User: The target is a bacterial DUF1330 domain-containing protein.

Target sequence: MPKVLFSMTYVIDPEHLDEYREVVRRLKGIYAEEGIEYHVFEGKNHEFTELTIYPSKEEFDSSEDRLLERNDYSDYIERINRMARDVRYQTLHEIEL

Starting minibinder sequence: NEEELSEEEKAEVIDEFNKLKYFIIILLHKRGNASDEQVEKVLKKYLSPDLLKISPDELKKESKKILKEVLKEIDEEENQ

All structures and binding changes here are computed predictions, not experimental observations.

How does the binder mutant F23→E/R31→K compare with the starting design, our first reference?

Reply: It is predicted to fall far short, with no reliable bound arrangement. In the binder's first helix, F23 rests against target L68, S74 and I77, while R31 forms a salt bridge with target D61. A charge on that largely greasy patch is probably costly, but the two changes cannot be separated.

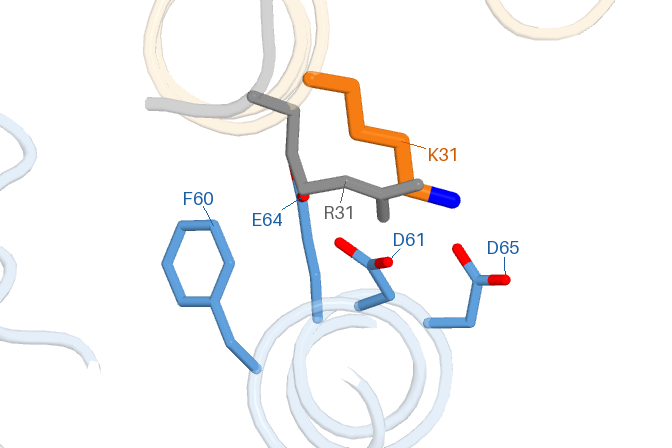
R31→K near target F60, D61, E64 and D65, with the old side chain gray, the new one orange and target residues blue. Here and below, any dashes link polar atoms that lie close in one sampled model; the text goes by what most predictions agree on, which may be fewer bonds.

User: What is the expected binding outcome of K19→R/L27→E?

Reply: Probably diminished binding, and the placement is again uncertain. In the reference, binder K19 pairs with target D75 and L27 touches target E64. Arginine keeps the positive charge, whereas glutamate may repel E64, though neither is tested alone.

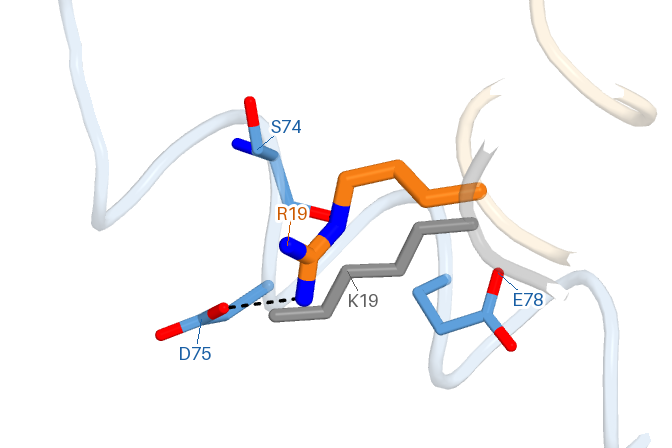
K19→R near target S74, D75 and E78.

User: If the reference acquires D15→Y/I26→Q, which way would binding move?

Reply: Upward, most likely, and this becomes the reference. Binder D15 pairs with target R82 but sits near the like-charged target E78. Tyrosine removes that repulsion, lies against E78 and hydrogen-bonds to target D75. Further along the helix, I26 only grazes the target, whereas glutamine meets its F6 and hydrogen-bonds to its Y73. Either change could carry the gain.

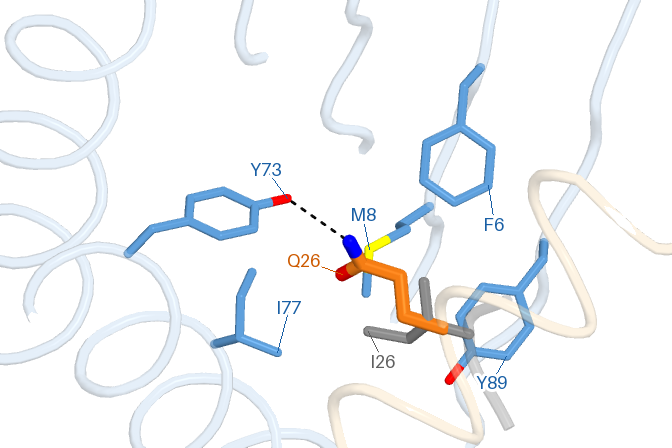
I26→Q near target F6, M8, Y73, I77 and Y89.

User: How does K19→T compare with the new reference?

Reply: Its predicted binding is far weaker. The binder's lysine lies along target S74, D75 and E78 and forms a salt bridge with D75. Threonine, short and neutral, keeps only the E78 contact, suggesting that this acidic stretch favors reach and positive charge.

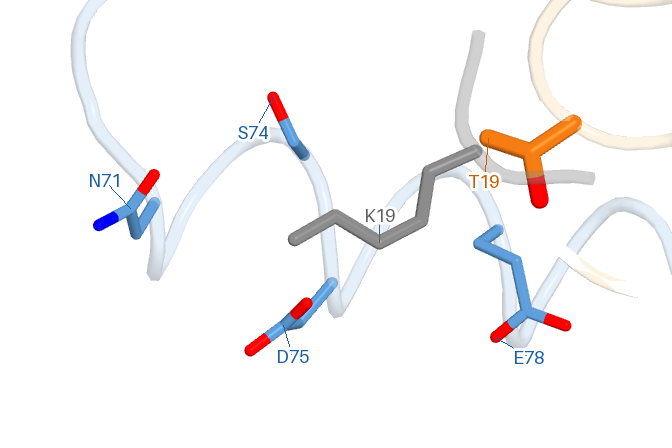
K19→T near target N71, S74, D75 and E78.

User: What should we expect from L27→F/H29→K?

Reply: Probably much weaker binding, with no dependable model of the complex. Binder L27 sits against target E64, and H29 against Y89 on a target strand. Phenylalanine may be too bulky, or lysine a poorer partner for the tyrosine ring; the cause is unresolved.

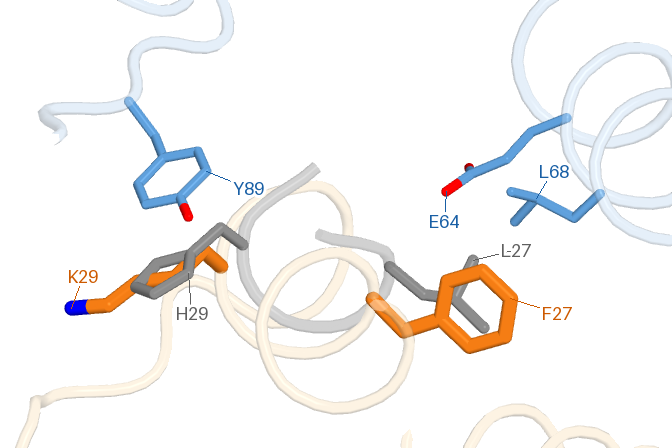
L27→F/H29→K near target E64, L68 and Y89.

User: Where would K19→R/Q26→W/H29→Y take binding?

Reply: Sharply downward, most likely. Binder R19 hydrogen-bonds to target S74 but loses the salt bridge to target D75. W26 gives up the hydrogen bond to target Y73 and spreads across target M8, E64, L68, Y73 and I77, while Y29 stays against target Y89. The broader contact does not rescue the mutant, and no single change can be blamed.

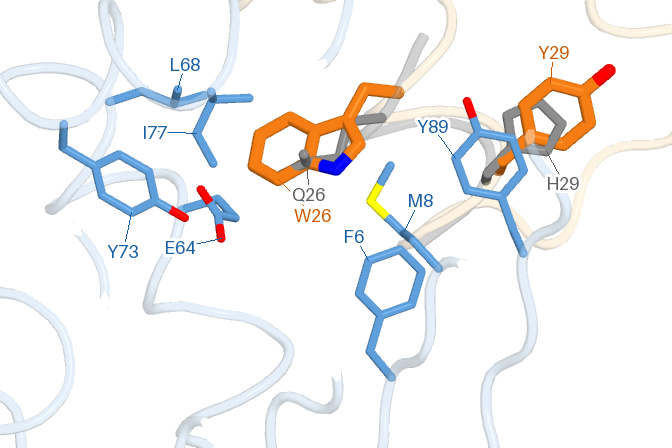
Q26→W/H29→Y near target F6, M8, E64, L68, Y73, I77 and Y89.

User: How does I25→V measure up?

Reply: It falls short of the reference in the predictions. The isoleucine, in the binder's first helix, leans on target Y89. Valine is one carbon smaller and hardly reaches the ring, which plausibly explains the loss.

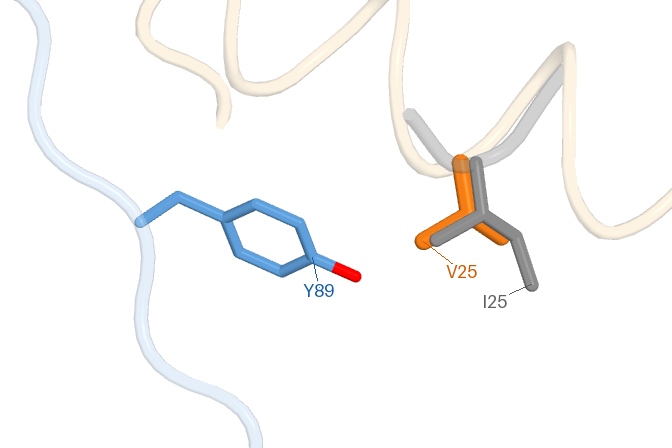
I25→V near target Y89.

User: What is the expected outcome of K60→Q?

Reply: Probably improved binding, so it is carried forward. K60, in the binder's fourth helix, has no lasting contact with the target. Glutamine settles against target N71 and hydrogen-bonds to it, and binder K64 gains contact with target E69. Amides can both donate and accept hydrogen bonds, which may make glutamine a good match for asparagine.

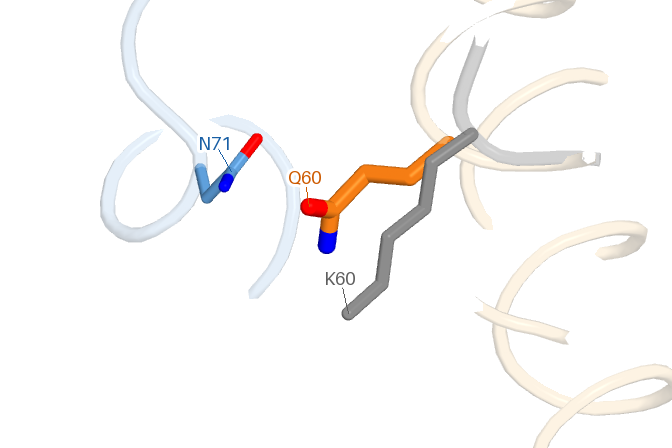
K60→Q near target N71.

User: Suppose the binder acquires D75→E. Which way does binding go?

Reply: Probably nowhere, and the reference stays. This fourth-helix position makes no steady target contact with either residue, and the charge is unchanged.

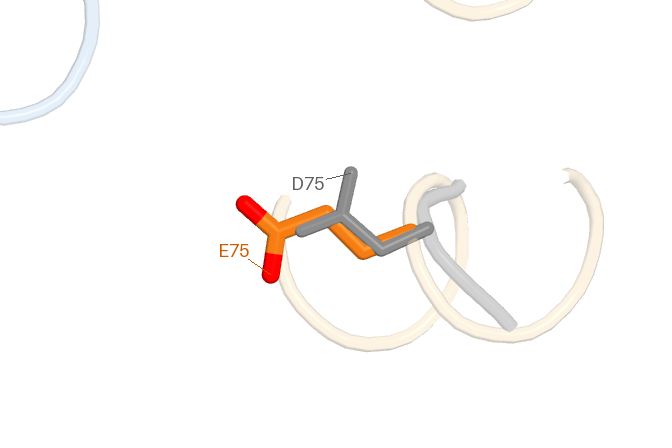
D75→E on the binder, with no target residue close enough to draw.

User: How does Y22→T/L27→V compare?

Reply: It is predicted to bind far less well. Binder Y22 covers target E78 and N81; threonine hydrogen-bonds to both but stays snug only against N81. V27 still touches target E64, as leucine does. Both side chains shrink, so this mutant alone cannot show which matters.

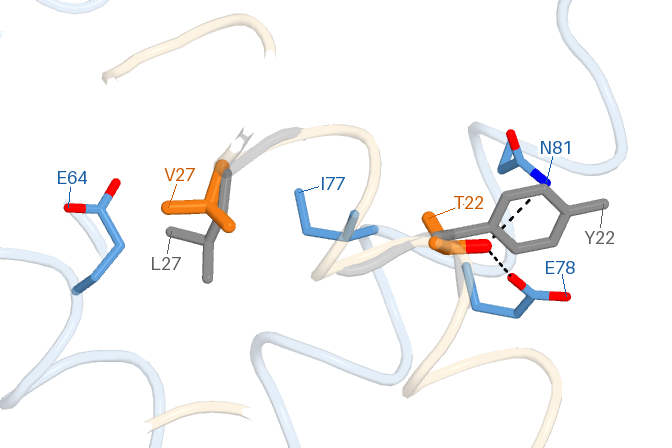
Y22→T/L27→V near target E64, I77, E78 and N81.

User: What is expected of Y22→T alone?

Reply: Probably much weaker binding, so this change suffices for a large loss. The hydrogen bonds to target E78 and N81 form again, but the ring is gone, and binder Q26, K64 and K68 lose interactions with target Y73, E69 and L68, respectively. With these neighbors, the new bonds apparently cannot compensate.

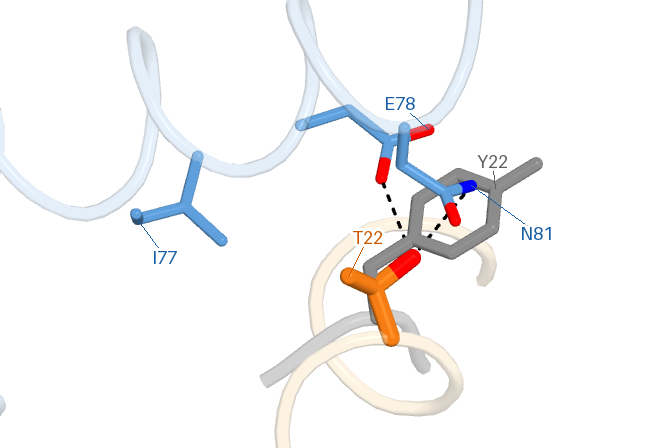
Y22→T near target I77, E78 and N81.

User: And which way would binding move with Y22→T/F23→L/L71→I?

Reply: Upward, most likely, making this the reference. Binder T22 now fits closely against both target E78 and N81 while hydrogen-bonding to them. L23 keeps phenylalanine's contacts with target L68 and S74 and trades Y73 for I77. In the fourth helix, I71 leaves target E64 and only brushes D65 and L68. Binder Q26 loses its bond to target Y73.

Since threonine alone is unfavorable, its effect evidently depends on the accompanying changes. Perhaps the smaller leucine lets the helix seat differently, but F23→L and L71→I are not separated.

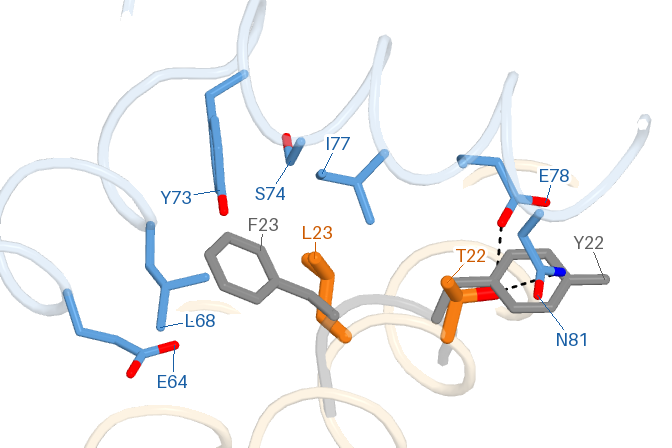
F23→L and Y22→T near target E64, L68, Y73, S74, I77, E78 and N81.

User: How does V42→L/S55→N/D75→E compare with that?

Reply: It matches the reference closely in predicted binding and is not kept. These conservative changes lie in the binder's second helix, a loop and the fourth helix, and none engages the target before or after.

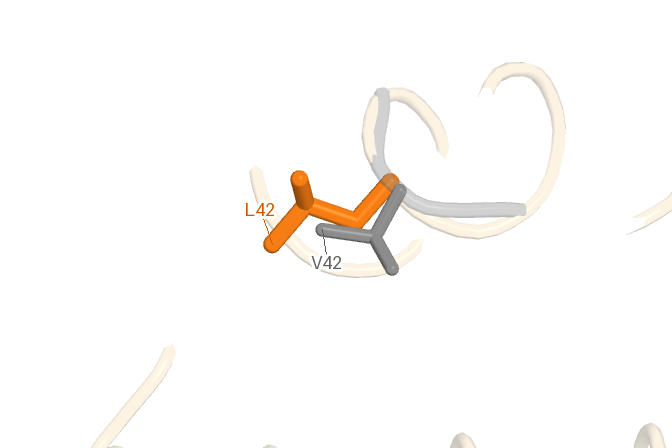
V42→L, with no target residue close enough to draw.

User: What is the expected outcome of L23→H/H29→I?

Reply: Probably greatly diminished binding, with the binder shifting on the target. H23 hydrogen-bonds to target D65 and keeps L68 but loses leucine's contacts with S74 and I77. I29 adds target F6 and M8 to the existing Y89 contact, while binder K19 loses its salt bridge to target D75. A polar residue may suit position 23 poorly, though either change could drive the shift.

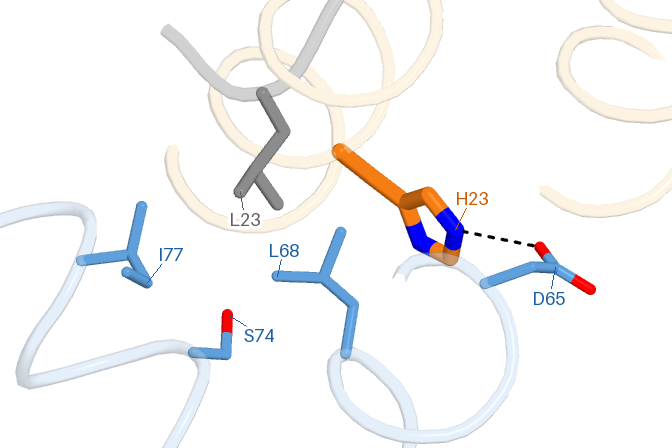
L23→H near target D65, L68, S74 and I77.

User: If the reference takes on K19→S, where does binding go?

Reply: Downward, most likely. The binder's lysine hydrogen-bonds to target S74 and pairs with target D75. Serine loses both and touches only target E78. As with threonine, a small hydroxyl side chain seems unable to replace the long, charged one.

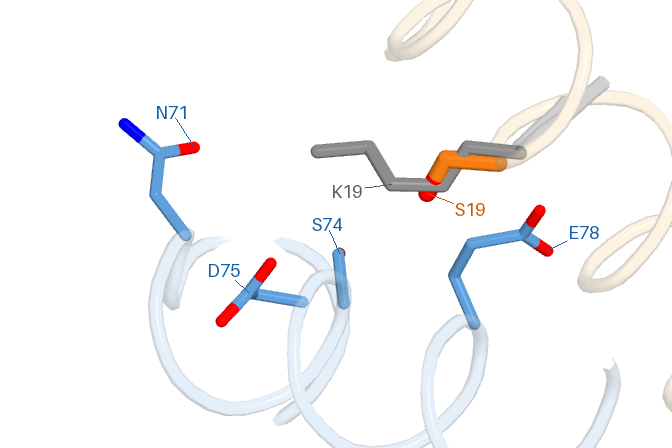
K19→S near target N71, S74, D75 and E78.

User: How does L27→V compare on its own?

Reply: Its predicted binding is about the same, so leucine stays. Leucine rests against target E64 and L68, which valine scarcely reaches. Small gains elsewhere may offset this, including binder I25 meeting target Y89 and Q26 regaining its bond to target Y73.

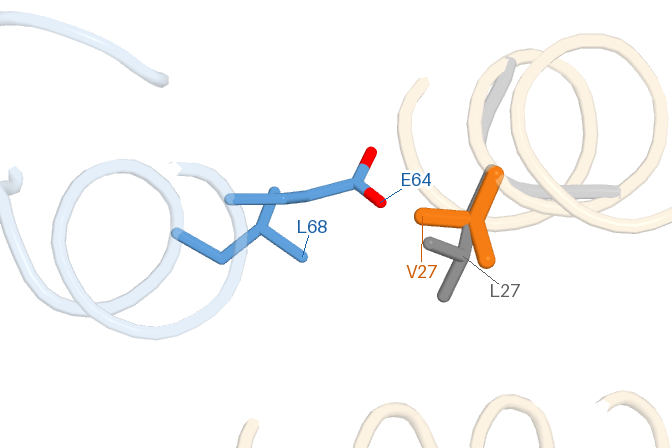
L27→V near target E64 and L68.

User: What do you expect from E78→A in the binder?

Reply: Probably unchanged binding, and the change is not adopted. Alanine removes the salt bridge from the binder's fourth helix to target K57. That pair seems to contribute little, as is common for charges exposed to water.

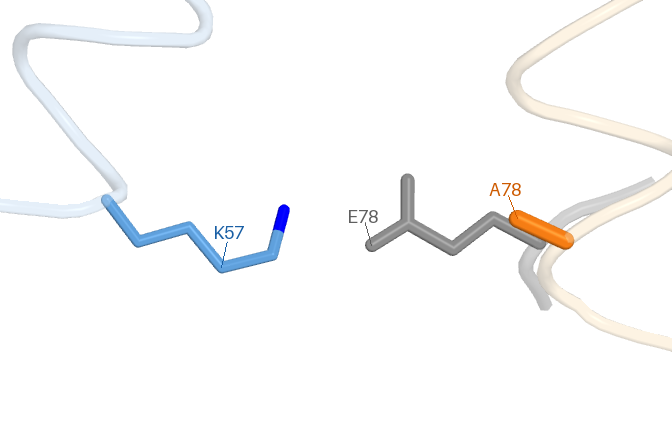
Binder E78→A near target K57.

User: Which direction would Q38→K move binding?

Reply: Most likely it stays flat, leaving the reference in place. Neither residue at this site in the binder's second helix holds a target contact, so the added charge has no evident partner.

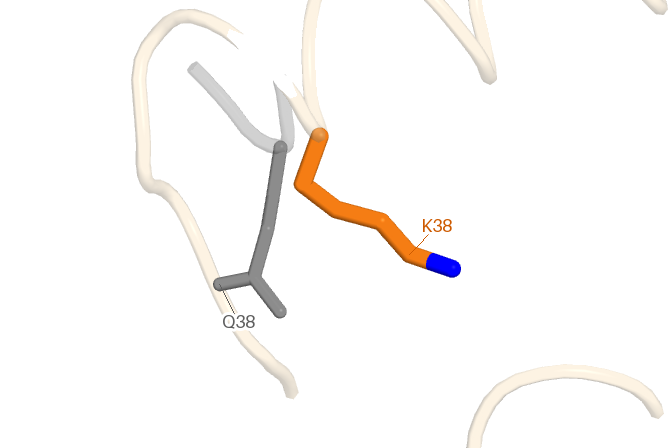
Q38→K, with no target residue close enough to draw.

User: How does L27→V/N33→D/E78→A compare?

Reply: It is predicted to match the reference closely and is not kept. Binder V27 loosens contact with target E64 and L68, A78 drops the bridge to target K57, and loop position 33 stays out of contact. Two individually neutral changes thus remain neutral in this combination.

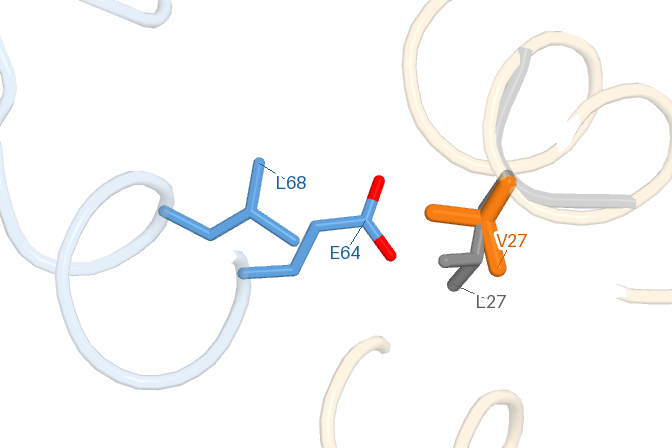
L27→V near target E64 and L68.

User: Which design is best overall?

Reply: The one carrying D15→Y/Y22→T/F23→L/I26→Q/K60→Q/L71→I. It is predicted to bind far better than the start, with a confidently modelled interface.

Its sequence is: NEEELSEEEKAEVIYEFNKLKTLIIQLLHKRGNASDEQVEKVLKKYLSPDLLKISPDELQKESKKILKEVIKEIDEEENQ

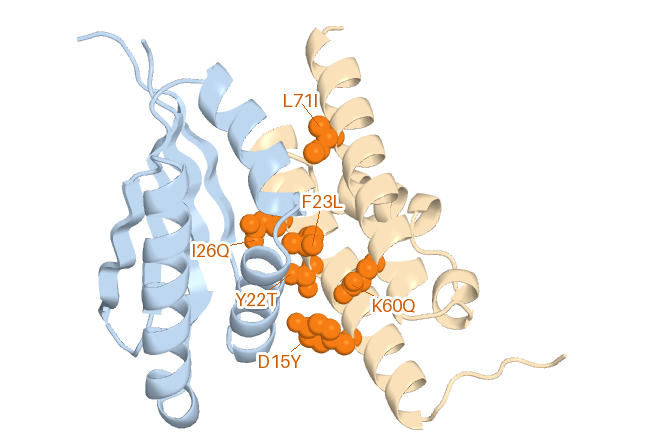
The final complex, with the target pale blue, the binder pale orange and side chains that differ from the start as orange spheres.

User: What does this target want from a binder?

Reply: The predictions favor an interface carried by the binder's first helix. Lysine at 19 reaches target S74 and D75, and a hydrophobic residue at 23 covers target L68 and I77. Tyrosine at 15 and glutamine at 26 are favored as a pair. Threonine at 22 suits target E78 and N81, but only alongside L23 and I71 among the mutants tried. Isoleucine at 25 is preferred over valine, position 27 accepts leucine or valine, and histidine at 29 meets target Y89.

Binder K30, never varied, contacts target F6, Y54, F60, E64 and T91, while R31 holds target D61, so both are sensible to retain. In the fourth helix, glutamine is favored over lysine at 60, although its bond to target N71 is not evident in the final model.

The predictions argue against short, neutral residues at 19 and against shrinking position 22 in isolation. Polar residues at 23, acidic or bulky ones at 27, tryptophan at 26 and replacements at 29 also look risky, though they appear only in combinations. Changes away from the interface, or removal of the bridge to target K57, make little predicted difference.